Side-chain changes in a minibinder against a bacterial DUF3568 family protein

Our starting design was a 91-residue minibinder that laid two long helices across its target, a bacterial DUF3568 family protein. All the structures and binding effects described here were inferred by computation, and none was observed in an experiment.

The target sequence: MKKLLSLMGAALIAAAFAQNYVDISIGGKFIMRLRAGYGNMSVEERARVIQERLNEHLGARLTAEQITLTEVRKDQQYEIYIRGRLLITVTPADAEAAKMSVKQLAEHWLKQLRQTLPELSARPPA

The starting binder: HHHELEELEEILEELVEMYLIADAIDAATEEQIEEAVEEEAKAKKSNPEKAKEAAKKIKKLMKIASKLFELKQSLQSKAMEVLAEIMELQQ

The predicted pose of the binder on its target:
Amino acid sequence: MKKLLSLMGAALIAAAFAQNYVDISIGGKFIMRLRAGYGNMSVEERARVIQERLNEHLGARLTAEQITLTEVRKDQQYEIYIRGRLLITVTPADAEAAKMSVKQLAEHWLKQLRQTLPELSARPPA
Amino acid sequence: HHHELEELEEILEELVEMYLIADAIDAATEEQIEEAVEEEAKAKKSNPEKAKEAAKKIKKLMKIASKLFELKQSLQSKAMEVLAEIMELQQ
Repeated sequence: MKKLLSLMGAALIAAAFAQNYVDISIGGKFIMRLRAGYGNMSVEERARVIQERLNEHLGARLTAEQITLTEVRKDQQYEIYIRGRLLITVTPADAEAAKMSVKQLAEHWLKQLRQTLPELSARPPA
Repeated sequence: HHHELEELEEILEELVEMYLIADAIDAATEEQIEEAVEEEAKAKKSNPEKAKEAAKKIKKLMKIASKLFELKQSLQSKAMEVLAEIMELQQ
């Protein structure tokens, strides 16, 4: 523990909290675990983009039917949309990290989004 | 002063240990989610009742994952606060 008082000790403490994924959550509800980047984005940059997209949709009432899955390329690329706007592209890198097929992962994330986001969205008065 | 540092260091060690235990449970929970998702997919057409049981298991596991996310965040935040106090006493 005395090594934790030096600069090197502080670095070791920070390393204990390091992880190779970023969790997406809203209102204390876990949504998905991202273990891969996308294109030129690191997993951290990708997660920020996805979080921003999610936040944009929560200001108005959202239904499960407004969250959709599109097969772009069988077992290679799926896209999840909210109100016709892209949320996330699901790739083989994501699927390998999650030990699922790309289709299985995309369907799992779609189901979790549909079960979670509507109750967290704003409901304007009637 | 010297005793206060030792107490804070012990608290920090405990918080880090608790975080690492929570993280191990979180990893095991994620693995169980992955297994249940595969189980649901395999059973969907041939055994609808087994697929429903897998789906129910996934919902329970996702609630546990949410609690672990909150616990890990709380432990990390508290550990960083204690570390900051130790560093202030080292001035």

At one end, binder Y19, A79, M80 and L83 met the target's first helix around I13 and F17. In the middle, binder M62, A65, S66 and F69 rested on the target's strands, while binder D26 paired with target R33. At the other end, binder E34, V37, E40 and A41 reached the target's surface around M100, Q104, H108 and K111. Each variant was compared with the working design, meaning the best one up to that point.

We begin with D23I, on the binder's first helix, where the aspartate had hydrogen-bonded to target Y21. In simulations of the complex, this variant bound about as favorably as the starting design, which stayed in place. Isoleucine only grazed target Q19 and Y21, but binder K72 gained a salt bridge to target D23, which may have offset the lost bond.

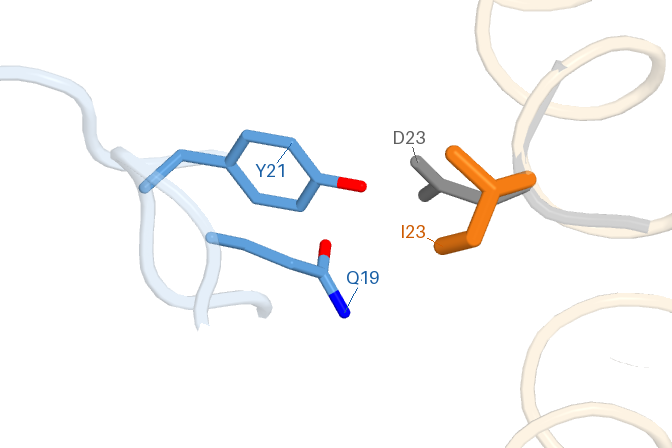
Binder D23I beside target Q19 and Y21, with the old side chain gray, the new one orange and target residues blue. The close-ups each come from a single predicted structure, whose polar contacts are dashed; the text follows the consensus of the predictions, so the two can differ.

E30K reversed the charge of a binder glutamate that had formed a salt bridge with target R35. The predicted verdict was strongly unfavorable. Lysine paired with target D23 and lay against target F30 and R33, but this put its positive charge near that of R33, a repulsion that probably outweighed the new pairing.

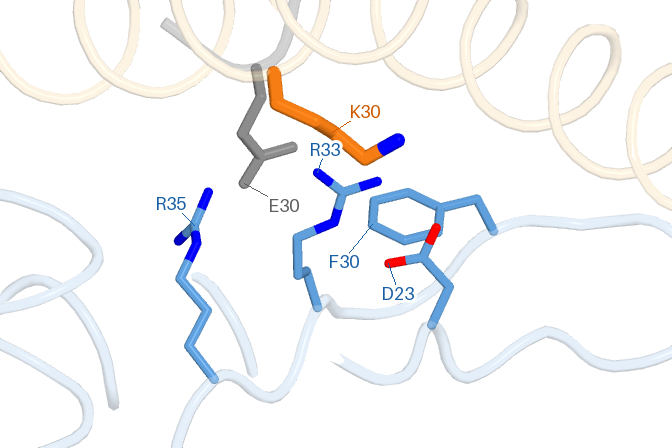
Binder E30K among target D23, F30, R33 and R35.

E9Q removed the charge from a binder residue resting on target L5. The modelled interaction was essentially undisturbed, and the substitution was not kept. Glutamine held the same contact, with some reshuffling elsewhere along the target's first helix, so the charge seemed to matter little.

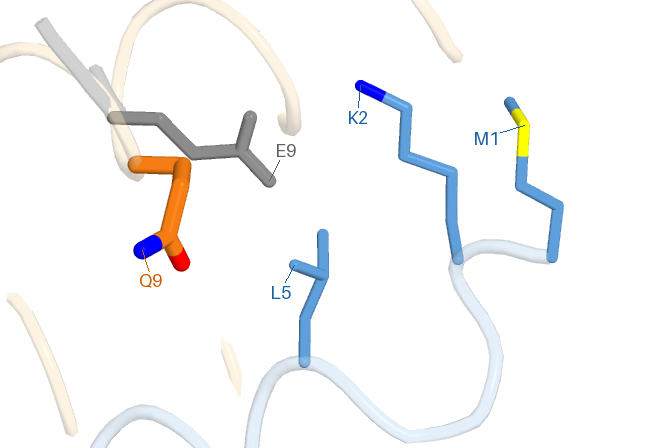
Binder E9Q near target M1, K2 and L5.

E17A shortened a binder side chain that had no lasting contact with the target. The variant was computed to bind as well as the working design. Alanine made no contact either, as expected for a position away from the interface.

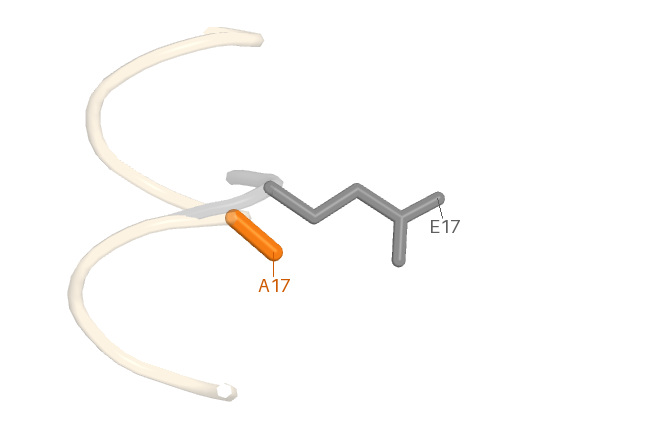
Binder E17A, with no target residue near enough to show.

D23Q put an amide in place of the binder aspartate bonded to target Y21. Here the predicted verdict was neutral. Glutamine gave up the bond and merely brushed target A16, A18 and Q19, suggesting that this bond contributed little on balance.

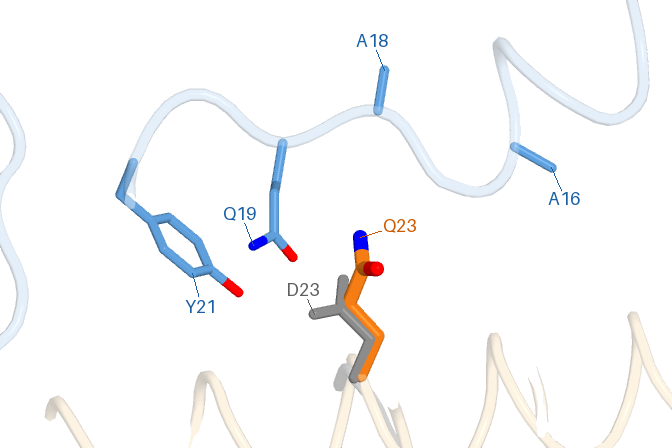
Binder D23Q with target A16, A18, Q19 and Y21.

A27D added an acid one turn further along the binder helix, where alanine had not engaged the target. With this substitution the modelled interaction was reinforced, and the variant became the working design. Aspartate formed a hydrogen bond to target Y21 and a salt bridge to target R33, while binder L20 settled against target A16. The likely gain was that an idle position now offered a carboxylate to both a hydroxyl and a positive charge.

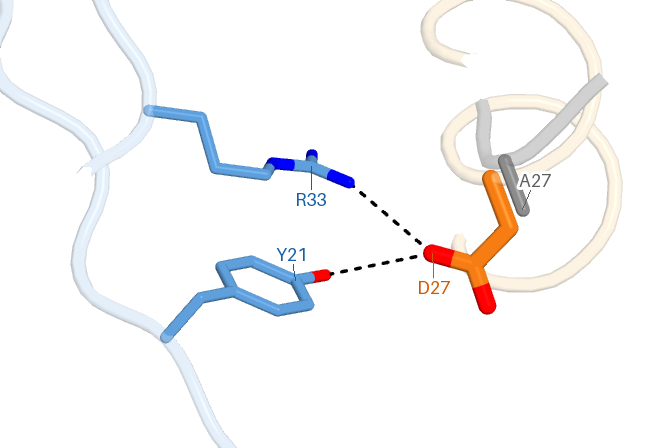
Binder A27D with target Y21 and R33.

On that background, E9Y placed an aromatic ring where the binder's glutamate only skimmed target L5. In simulations it bound about as favorably as the working design, and it was set aside. Tyrosine leaned on target L5 and hydrogen-bonded to its backbone, but extra contact at this edge apparently counted for little.

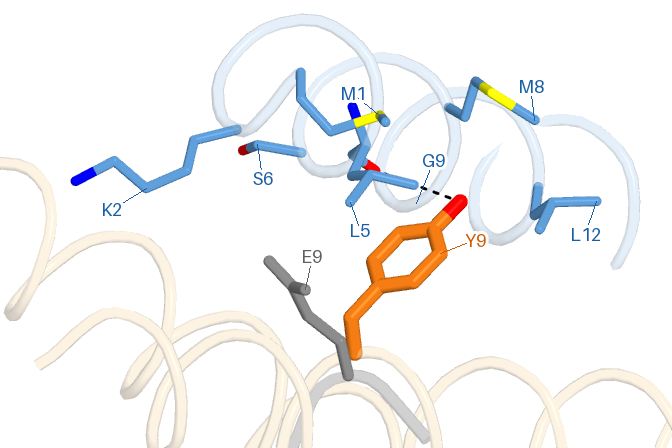
Binder E9Y by the target's first helix, including L5, S6, M8 and L12.

I58N made a residue on the binder's second helix polar, replacing an isoleucine in light contact with target H108 and Q112. The computed verdict was strongly unfavorable. Asparagine grazed target H108 and K111, and contacts shifted widely, with binder L20, E34 and M62 losing target A16, A98 and I31, respectively. The isoleucine may have supported the helix packing that positioned those residues.

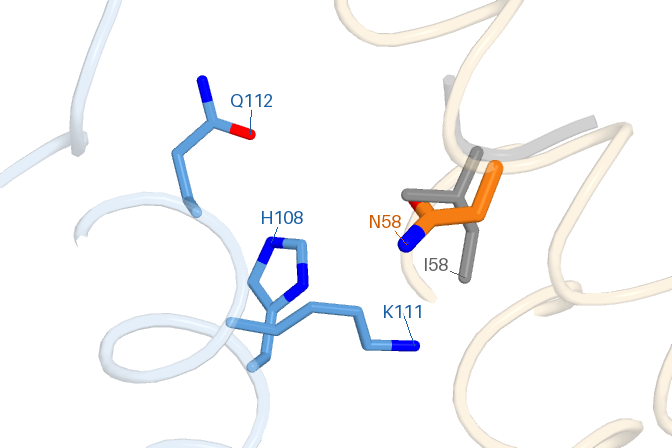
Binder I58N near target H108, K111 and Q112.

E70D shortened a binder acid that lay against target G28. The predicted interaction was about unchanged. Aspartate scarcely reached that glycine, so the original contact was probably a minor one.

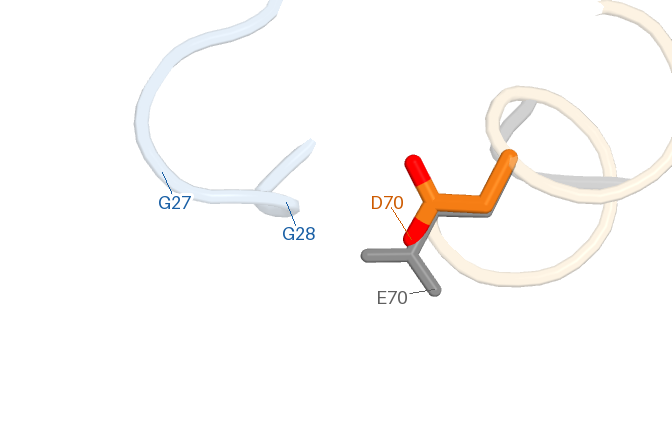
Binder E70D beside target G27 and G28.

I33R introduced a long, charged side chain where the binder's isoleucine had just reached target H108. This variant was predicted to bind far less favorably than the working design. Arginine gained a hydrogen bond to that histidine, so the contacts alone did not explain the loss. One possibility was the cost of drawing a charge out of water into a sheltered spot.

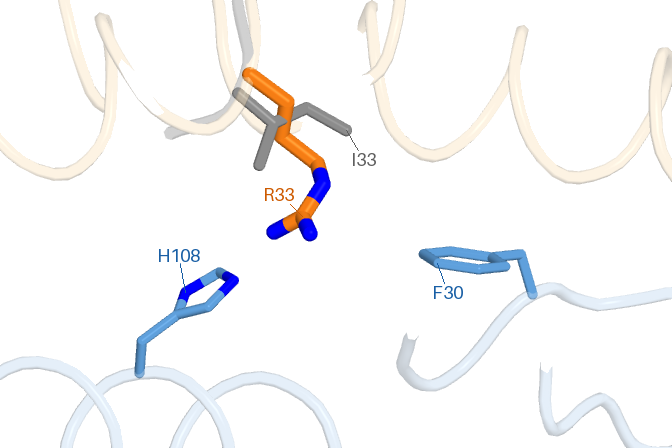
Binder I33R with target F30 and H108.

H2Y/E34Y/K72W changed three binder positions together. Binder H2 had hydrogen-bonded to target K2, binder E34 had paired with target R35 and touched A98 and M100, and binder K72 had bonded to target Y21 while sitting near the like charge of R33. The computed verdict was strongly unfavorable. The variant could not be placed reliably on the target, leaving no new contacts to interpret. Trading polar partners for bulky rings may have spoiled the fit, but no single substitution could be blamed.

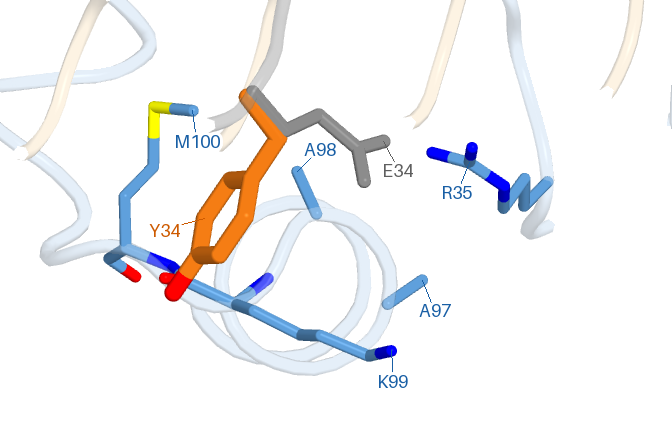
Binder E34Y, overlaid on the earlier design's pose, with target R35, A98, K99 and M100.

E30Q neutralized the binder glutamate that lay along target R33 and paired with target R35. The change strengthened the predicted interaction, and it joined A27D in the working design. Glutamine gave up the salt bridge and rested against target F30 and R33. A neutral side chain plausibly suited the neighboring aromatic ring better, and it may also have eased the crowding of negative charge near binder D26 and D27.

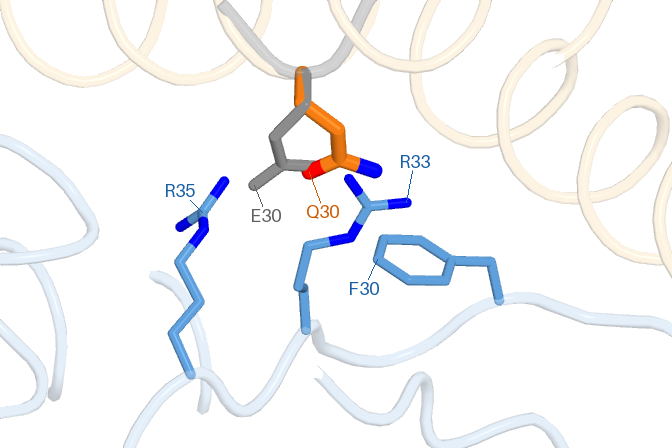
Binder E30Q with target F30, R33 and R35.

Next came V16A/S66M/Q76M. Binder V16 had touched target I13, binder Q76 had touched target F17, and binder S66 had sat against target K29 while bonding to the backbone of F30. In simulations the variant bound far less favorably than the working design. Alanine met target L12 instead, binder M76 only brushed target A16, and binder M66 touched target K29 and F30 without the hydrogen bond. Binder Y19, Q30 and M62 also lost target F17, F30 and I31, respectively. Together the substitutions seemed to unsettle both the helix and strand contacts.

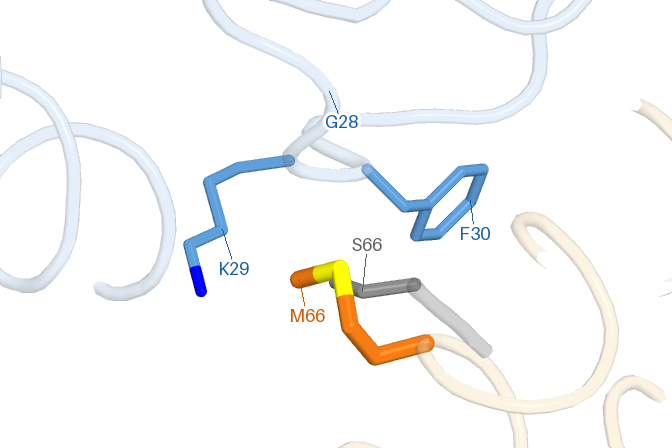
Binder S66M beside target G28, K29 and F30.

E13R/D23E/A41Q altered binder residues that had contacted target L4, Y21 and Q104, in that order. The predicted verdict was neutral, and the working design stood. Arginine lost touch with the target, glutamate kept the bond to target Y21 and leaned against it, and glutamine stayed on target Q104. Either these sites were tolerant or small effects cancelled.

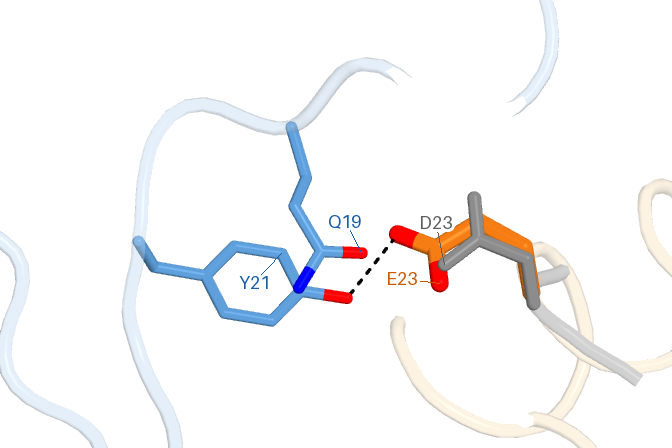
Binder D23E with target Q19 and Y21.

S66Q, on its own, lengthened the binder serine that sat by target K29 and bonded to the target's F30 backbone. This undermined the modelled interaction. Glutamine bonded to the backbones of both target G28 and F30, and binder F69 gained contact with target F30, yet binder Q30 and M62 lost target F30 and I31. The same losses had accompanied methionine here, suggesting that a long side chain displaced the binder along the strand.

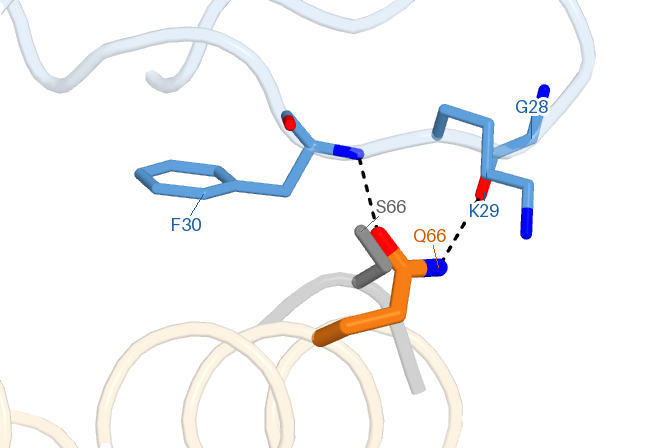
Binder S66Q with target G28, K29 and F30.

Q30M offered a nonpolar replacement for the binder glutamine lying on target F30 and R33. It was computed to bind about as favorably as the working design, so glutamine stayed. Methionine made the same contacts, which suggested that an uncharged chain of suitable length mattered more than the amide.

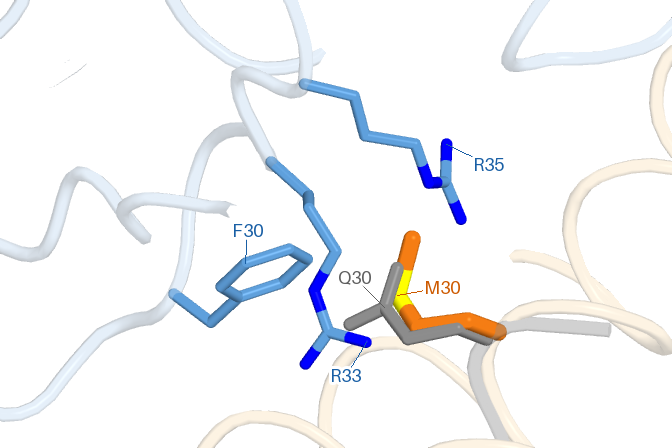
Binder Q30M among target F30, R33 and R35.

S66T/E70Q/Q73N made conservative changes along the binder's second helix. Binder S66 had held target K29 and the F30 backbone, binder E70 had by now only a glancing contact with target G28, and binder Q73 had no regular partner. The predicted verdict was favorable, and all three entered the working design. Threonine preserved the serine's contacts, glutamine hydrogen-bonded to the backbone of target G28, and asparagine remained unengaged. An amide can donate a hydrogen bond where a carboxylate cannot, a plausible source of the gain, though none of these substitutions was tested alone.

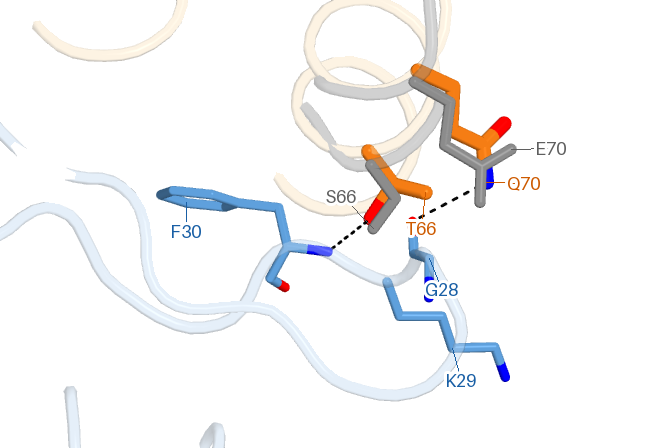
Binder S66T and E70Q beside target G28, K29 and F30.

D23E/V37M/Q70Y enlarged three binder residues: D23, bonded to target Y21; V37, nestled against target M100 and H108; and Q70, bonded to the target's G28 backbone. Together they severely weakened the predicted interaction. Glutamate kept its bond, but methionine shifted to target H108 and Q112, and tyrosine touched target G28 without bonding. Binder E34 and A41 also lost target A98 and Q104. Since D23E had appeared in a neutral variant, the other two were the likelier causes.

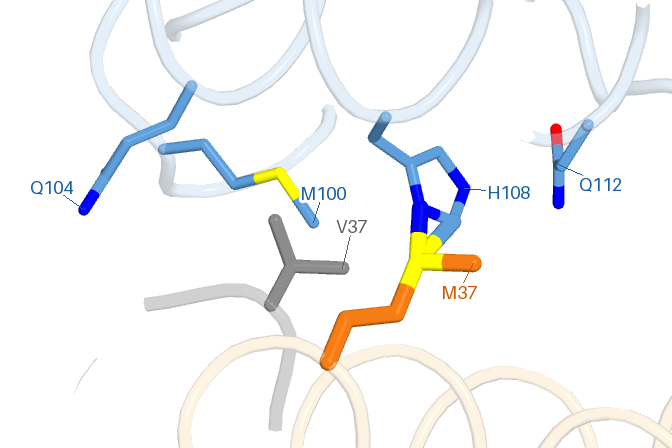
Binder V37M among target M100, Q104, H108 and Q112.

E9D/E31D/E38D shortened three binder glutamates, of which E9 had rested on target L5, E31 had been free, and E38 had grazed target K99. In simulations the variant bound about as favorably as the working design and was not adopted. Binder D9 drew back from target L5, binder D38 hydrogen-bonded to target Q104, and new contacts appeared along the target's first helix, apparently with little net effect.

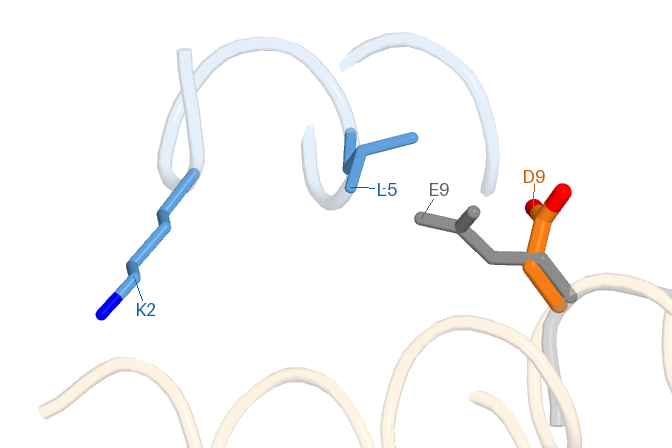
Binder E9D near target K2 and L5.

The best design overall therefore carried A27D/E30Q/S66T/E70Q/Q73N. It was predicted to bind far more favorably than the starting design, and its interface was modelled with confidence.

Its sequence: HHHELEELEEILEELVEMYLIADAIDDATQEQIEEAVEEEAKAKKSNPEKAKEAAKKIKKLMKIATKLFQLKNSLQSKAMEVLAEIMELQQ

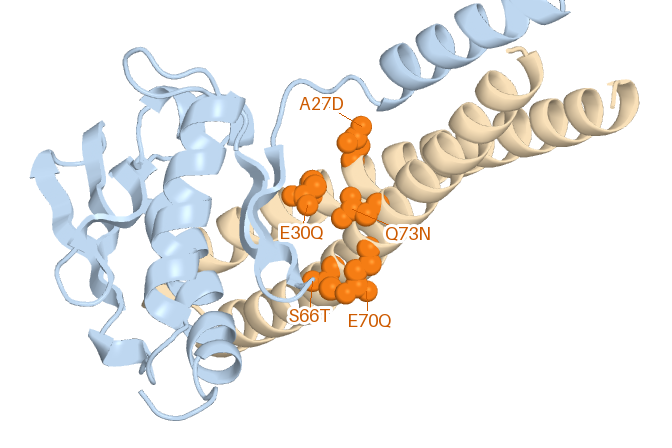
The final complex, with the target pale blue, the binder pale orange and side chains that differ from the start as orange spheres.

So what did this target want from a binder? The predictions favored a close chemical match around its strands. On the binder's first helix, that meant an acid at 27 joining D26 against target R33, and an uncharged glutamine or methionine at 30 over target F30. On the second, it meant a small hydroxyl side chain at 66 and, probably, an amide at 70, both bonding to the target backbone. Around them, binder M62, A65 and F69 covered the strands, binder Y19, A79 and L83 met the target's first helix, and binder E34 and V37 held the region around target M100, although their separate contributions were not tested.

The predictions also favored keeping the binder's isoleucines at 33 and 58, slight as their contacts were, while binder positions 9, 17 and 23 tolerated change. They argued against a positive charge at binder 30 or 33, asparagine at 58 and a long side chain at 66, and, less certainly, against added bulk at 34, 37, 70 and 72. New hydrogen bonds accompanied predicted gains only when the surrounding fit was preserved.